Designing a helical minibinder against an Exo70 family protein

The site on this target, an exocyst subunit Exo70 family protein from flowering plants, poses a mixed chemical problem. Its helices expose aliphatic and aromatic side chains alongside both acidic and basic ones, so a partner has to cover greasy surface while accommodating charges of either sign. The starting binder has 63 residues and meets the site with two helices.

Target sequence: MDALRQRAVFVKESLHKSQTITDNMVSILGSFDHRLSALETAMRPTQIKTHSIRSAHDNIDKTLKAAEGILSQFDQTRMAEAKILRGPHEDLESYLEAIDQLRANVRFFSSNKSFKSSEGIINHANNLLAKAMTKLEEEFKHLLTNYRIHQAYEI

Starting binder: MKELIEEFESFEDKFLDLMRLYYRVIKNGNSEEAEKIAEELEEVLIKLNKIAVAMKKYIKENS

Folding the sequences together gives this model.
């Protein structure tokens, strides 16, 4: 009991920490974006448009969109976790979709290892996948046993 | 080790695809097809276990 509880707490804390770091990044970059937009406006219609100011605005926008993508992947991982914890018995199709989503999330974060928080997200997703595959193997054995019993009685 | 991991992931993909197919086939009542897919699933599970044992042995020998 204590080992399982400590594993659950560690995973939850790691996910929260990753989300907090990402949220802080988005907030800081959003503040820079607002400051740059205000500066551009205050510089007047005399068309003080420098390449460096426009490039900085574009880079900040790209970073915000990347951060939003990361937050979306984190949220999808949380929803997939709920389906995994319910198990495959009730709705196998939804369970398989959750596994597909977790595998896609791992591929996404593995390709973007430049984010330090990606390691924690990858570790959590891999732990969920291992648990999910074990439950799926058990569900296969359950379905197979029931199917063979049912076929035997239909004769 | 890298080759073992790649092989394990390939059989995981096959297991997931076969599980989706098996679930549909047992609903449709074709018992001969269902047993064929179940045999493939059992073979894939045996293969996954063998690869997992090989990976554990490799880690033990290199620790």
């Amino acid at each position: 009991m204590d080992a399982l509880r400590q594993r659950a707490v560690f995973v939850k804390e790691s996910l929260h920490k990753s989300q907090t770091i990402t949220d802080n990044m988005v907030s800081i970059l959003g503040s820079f974006d607002h400051r740059l937009s205000a500066l551009e406006t205050a510089m007047r219609p005399t068309q003080i448009k420098t390449h460096s100011i426009r490039s900085a605005h574009d880079n900040i926008d790209k970073t915000l969109k990347a951060a939003e993508g990361i937050l979306s992947q984190f949220d999808q991982t949380r929803m997939a976790e709920a389906k995994i914890l319910r198990g495959p018995h009730e709705d196998l199709e939804s369970y398989l979709e959750a596994i597909d989503q977790l595998r896609a999330n791992v591929r996404f974060f593995s390709s973007n290892k430049s984010f330090k928080s990606s390691e924690g997200i990858i570790n959590h997703a891999n732990n969920l996948l291992a648990k999910a595959m074990t439950k799926l193997e058990e569900e296969f054995k359950h379905l197979l046993t029931n199917y063979r019993i049912h076929q035997a009685y239909e004769i | 080790m890298k080759e073992l991991i790649e092989e394990f992931e390939s059989f995981e993909d096959k297991f997931l695809d076969l599980m989706r197919l098996y679930y549909r086939v047992i609903k449709n009542g074709n018992s001969e097809e269902a047993e064929k897919i179940a045999e493939e699933l059992e073979e894939v599970l045996i293969k996954l276990n063998k690869i997992a044992v090989a990976m554990k042995k490799y880690i033990k020998e290199n620790s």

All structures and effects on binding described here come from computation, not experiment. Each design alters the working design, meaning the best so far, and is compared with it.

1. With L16Y and A38Y together, predicted affinity falls sharply. Leu16, on binder helix 1, lies against target Ile99, Arg103 and Met133, while Ala38, on helix 2, touches target Phe140. The variant cannot be placed reliably. Either tyrosine could crowd the interface, but their effects cannot be separated.

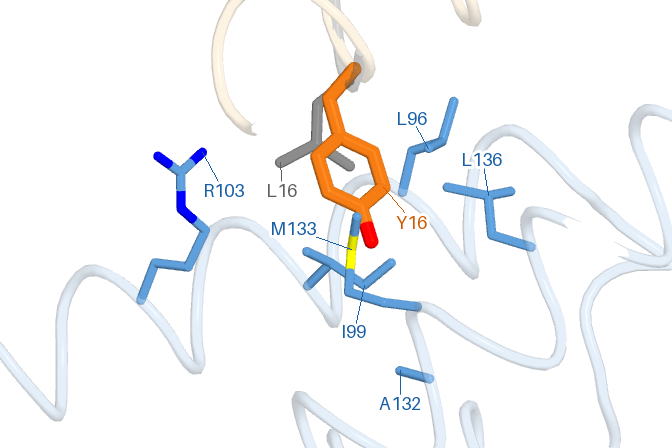
L16Y overlaid on the earlier pose near target Ile99, Arg103 and Met133, with the old side chain gray, the new one orange and target residues blue. Throughout, dashed lines are the polar contacts of just the one model drawn; the text follows the consensus of the predictions, so the two can differ.

2. I26G underperforms in silico. The binder's Ile26, on helix 1, rests against target Leu143 and Tyr147, and the glycine variant has no well-defined binding mode. Removing the side chain probably costs hydrophobic contact, and glycine may also loosen the helix. The isoleucine stays.

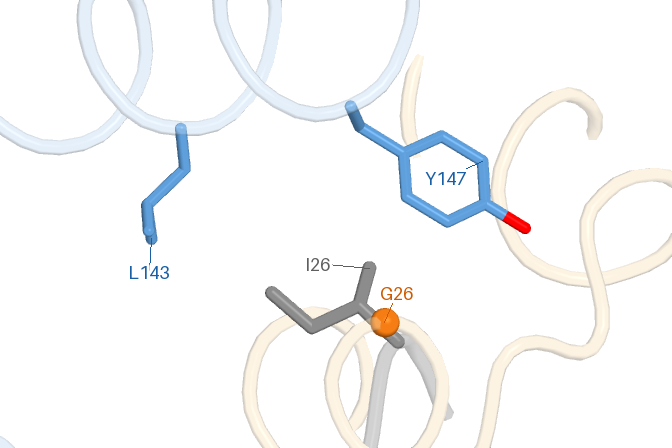
I26G beside target Leu143 and Tyr147.

3. F15K is predicted to be severely damaging. Phe15 on binder helix 1 covers target Met133, Leu136 and Glu137. The lysine's position is uncertain. Although it could in principle pair with the glutamate, a flexible, charged chain is probably a poor substitute for a ring over methionine and leucine.

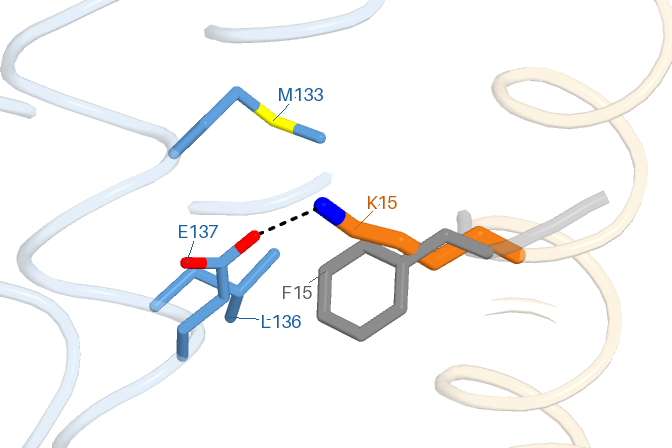
F15K with target Met133, Leu136 and Glu137.

4. For R20N, predicted affinity is lower. Arg20 on binder helix 1 does two jobs, leaning on target Leu96 and forming a salt bridge with target Asp100. No dependable complex emerges with asparagine, which is neutral and probably too short to replace either interaction.

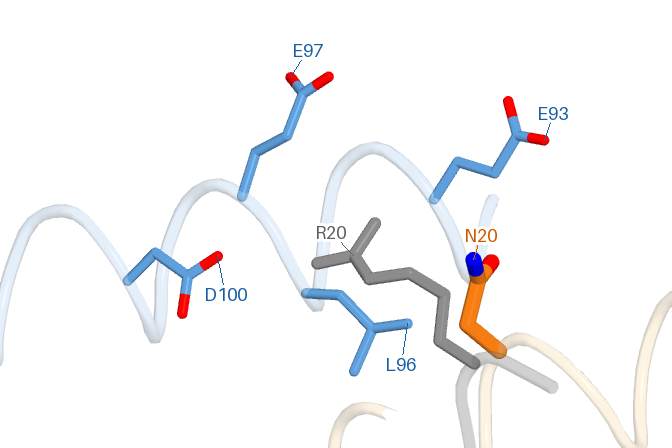
R20N near target Leu96 and Asp100.

5. D13Y is predicted to be damaging. The binder's Asp13, on helix 1, forms a salt bridge with target Arg103, whereas the variant's placement is unresolved. A bulky, neutral ring may suit this basic patch less well than an acid does. The starting sequence remains the working design.

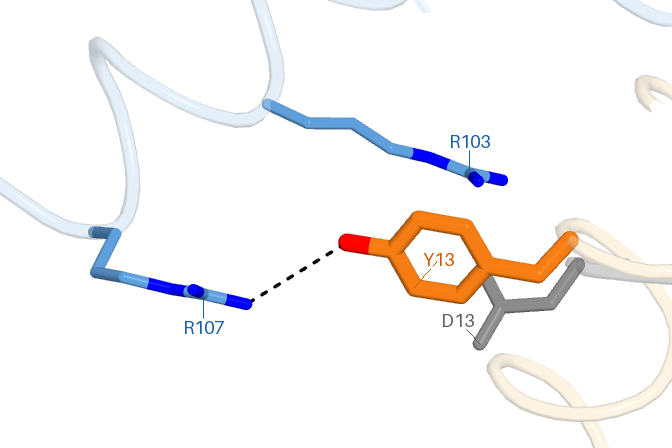
D13Y facing target Arg103 and Arg107.

6. L16D underperforms by a wide margin in silico. It replaces the binder leucine that touches target Ile99, Arg103 and Met133, and leaves no convincing docked arrangement. Despite the nearby arginine, this position seems to call for nonpolar packing, and stripping water from a carboxylate here would be costly.

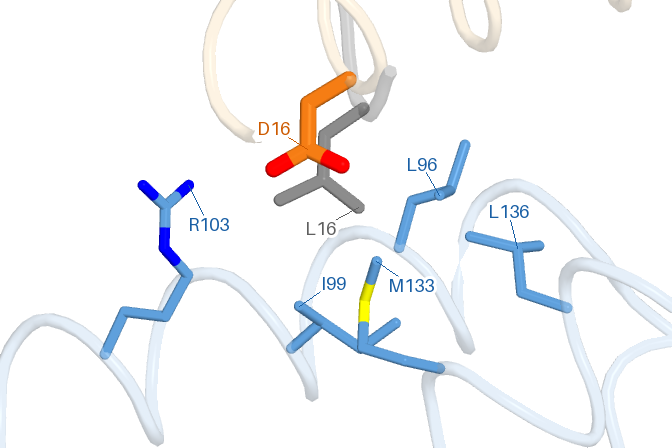
L16D superimposed on the earlier pose, among target Ile99, Arg103 and Met133.

7. With D13E and Y58V together, predicted affinity rises. Where the binder's Asp13 made a salt bridge, Glu13 only grazes target Arg103, and the binder's Glu12 gains a contact with target Met133. Position 58, on helix 2, has no persistent target contact as tyrosine or valine. Neither change can be credited alone, but the bridge from position 13 appears dispensable. Both enter the working design.

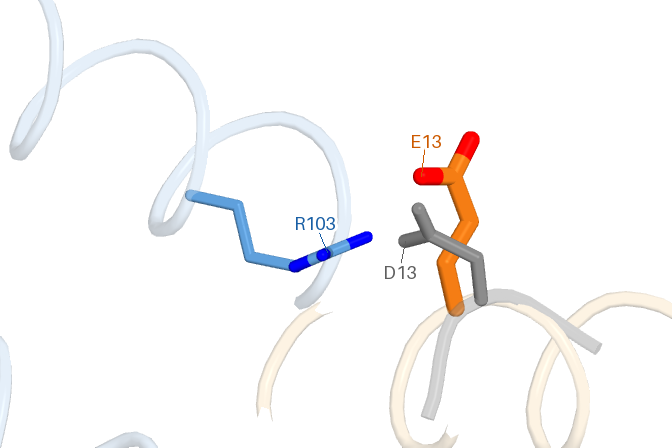
D13E next to target Arg103.

8. I26L underperforms in silico. Leucine touches target Leu143 and Tyr147, just as isoleucine does. Elsewhere, binder Glu42 gains a salt bridge with target Arg148, and a backbone hydrogen bond between binder Glu9 and target Arg103 disappears. These contacts do not clearly explain the result, though isoleucine's branching may fit better. Ile26 is retained.

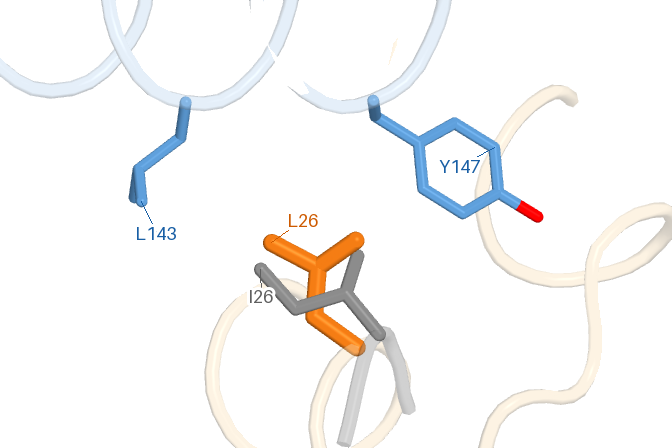
I26L against target Leu143 and Tyr147.

9. E9D is predicted to be advantageous. On binder helix 1, Asp9 keeps the backbone hydrogen bond that Glu9 makes with target Arg103 and adds a salt bridge to the same residue. The charge is unchanged, so the shorter side chain presumably positions its carboxylate better. Asp9 is carried forward.

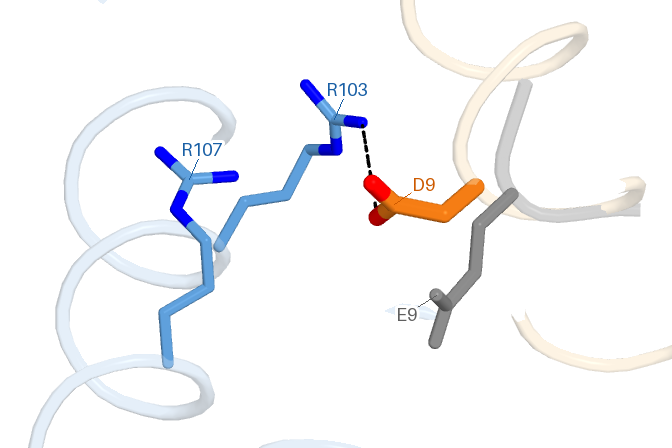
E9D near target Arg103 and Arg107.

10. With E35Q, predicted affinity falls. Glu35 on binder helix 2 forms a salt bridge with target Arg148, which glutamine merely brushes. Since the two side chains are almost the same size, the missing negative charge is the likely cause, and the glutamate stays.

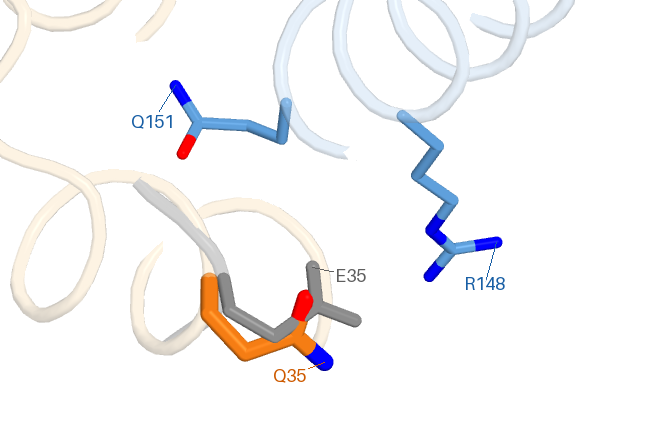
E35Q with target Arg148 and Gln151.

11. For A38L, predicted affinity is much lower. The binder's Ala38 sits against target Phe140, and the leucine variant does not settle into a reliable pose. There is probably room for little more than a methyl group. That would also fit design 1, although it does not establish which tyrosine mattered there.

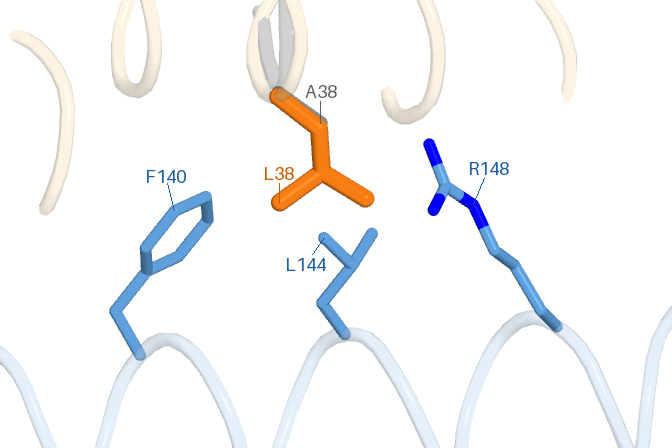
A38L overlaid on the earlier pose, beside target Phe140, Leu144 and Arg148.

12. E35R is predicted to be strongly damaging. The binder's salt bridge to target Arg148 is gone, and Arg35 finds no lasting contact with the target. Reversing the charge costs more than neutralizing it did in design 10, as expected if repulsion is added to the lost attraction.

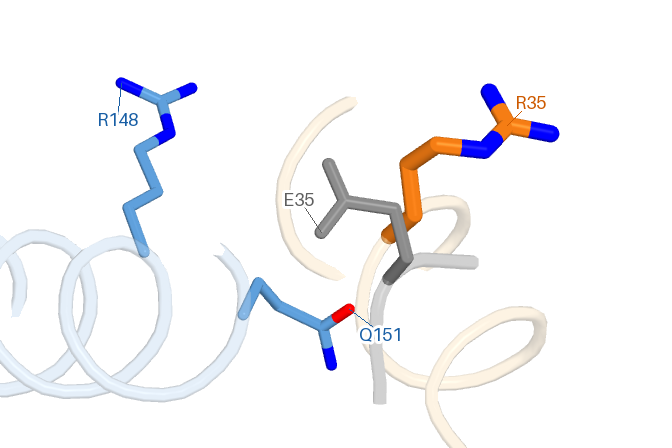
E35R near target Arg148 and Gln151.

13. The pair L16Y and M19D greatly underperforms in silico. On binder helix 1, Leu16 contacts target Ile99, Arg103 and Met133, and Met19 contacts target Leu136 and Phe140. The new complex is too uncertain to interpret. Extra bulk at 16, a charge against nonpolar surface at 19, or both could be responsible. Neither has been tried alone.

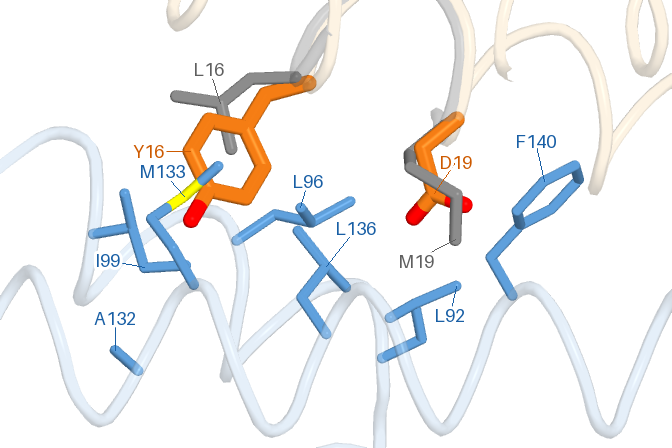
L16Y and M19D superimposed on the earlier pose, near target Ile99, Met133, Leu136 and Phe140.

14. With Y22K, predicted affinity falls steeply. In the working design, Tyr22 on helix 1 lies against target Phe140. The lysine variant has no trustworthy placement, plausibly because it exchanges a flat ring for a charged chain in hydrophobic surroundings.

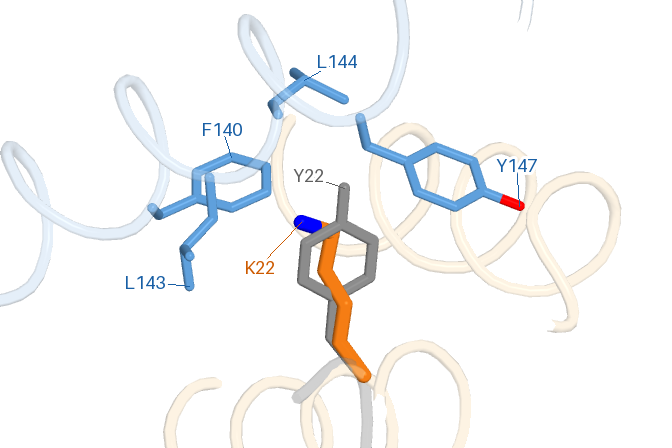
Y22K among target Phe140, Leu143, Leu144 and Tyr147.

15. Y22F outperforms the working design in silico. Phe22 keeps the contact with target Phe140 and also reaches target Leu144, which binder Ala38 now touches too. Meanwhile, binder Leu16 loses contact with target Met133, and binder Arg20 loses a salt bridge to target Glu93. Dropping the hydroxyl may let the ring nestle into the nonpolar patch well enough to outweigh these losses. Phe22 joins the working design.

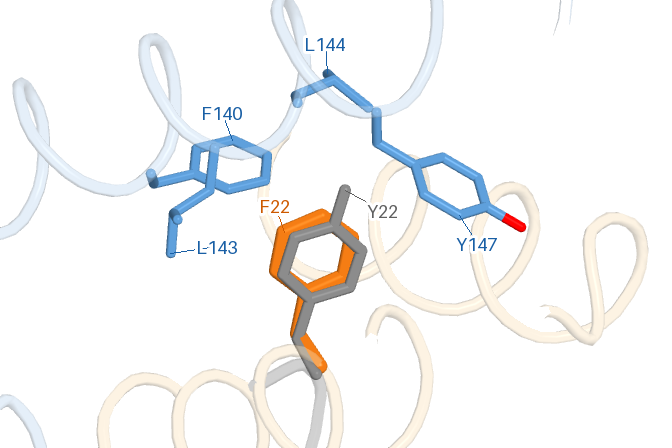
Y22F with target Phe140, Leu143, Leu144 and Tyr147.

16. For F22M, predicted affinity is far lower. The binder's ring packs against target Phe140 and Leu144, but with methionine the binding mode becomes unclear. Hydrophobicity alone seems insufficient: the variants at this position together point to a need for a broad, rigid aromatic face. Phenylalanine stays.

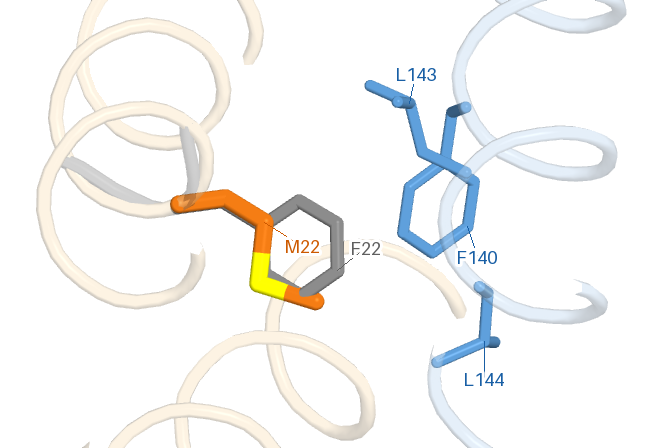
F22M beside target Phe140, Leu143 and Leu144.

17. S31D underperforms in silico. Ser31 on binder helix 2 makes a backbone hydrogen bond with target Tyr147. Aspartate hydrogen-bonds to target Tyr147 and Gln151 and also packs against that glutamine. The added contacts do not account for the decline, though partly desolvating a charge could contribute. Serine is kept.

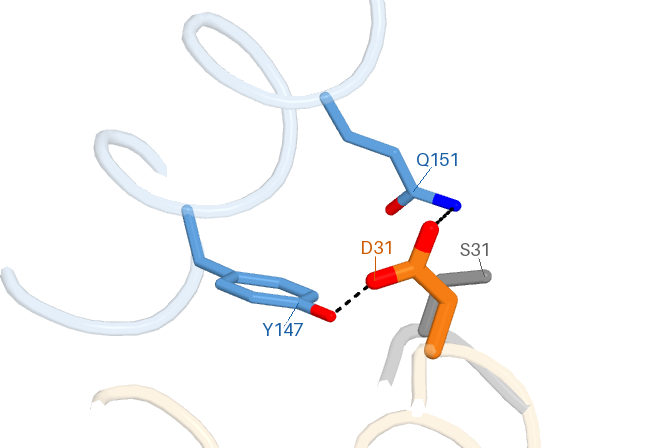
S31D near target Tyr147 and Gln151.

The best design overall is design 15, which carries E9D, D13E, Y22F and Y58V. Its interface is modelled with confidence, and its predicted affinity is much higher than that of the starting binder.

Final binder: MKELIEEFDSFEEKFLDLMRLFYRVIKNGNSEEAEKIAEELEEVLIKLNKIAVAMKKVIKENS

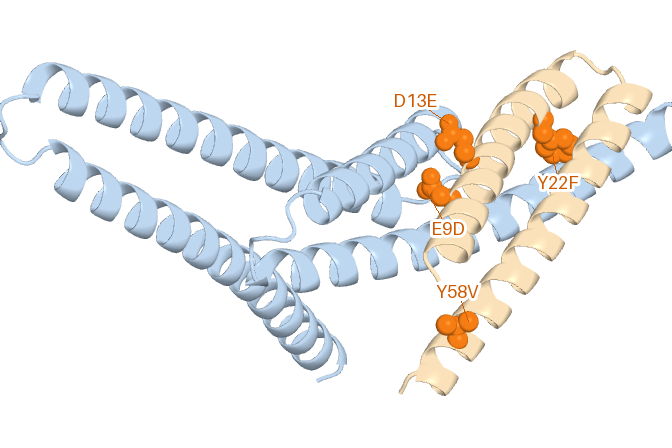
The final complex, with the target pale blue, the binder pale orange and side chains that differ from the start as orange spheres.

For this target, the predictions favor a closely fitted hydrophobic center. On binder helix 1, that means phenylalanine at 15 over target Met133 and Leu136, leucine at 16 against target Ile99 and Arg103, phenylalanine at 22 on target Phe140 and Leu144, and isoleucine at 26 on target Leu143 and Tyr147. Helix 2 does best with a small alanine at 38. The binder's Met19, Tyr23, Ala34, Leu41, Glu42 and Leu45 add packing, but none was tested individually.

Around that center, the predictions favor complementary charges: binder Asp9 for target Arg103, binder Arg20 for target Asp100, and binder Glu35 for target Arg148. Binder Glu12 also pairs with target Arg103 in the final model, and serine is preferred to aspartate at binder position 31. The binder changes to avoid are charges at 15, 16 or 22, loss of the ring at 22, glycine or leucine at 26, bulk at 38, tyrosine at 13, asparagine at 20, and a neutral or especially a positive residue at 35.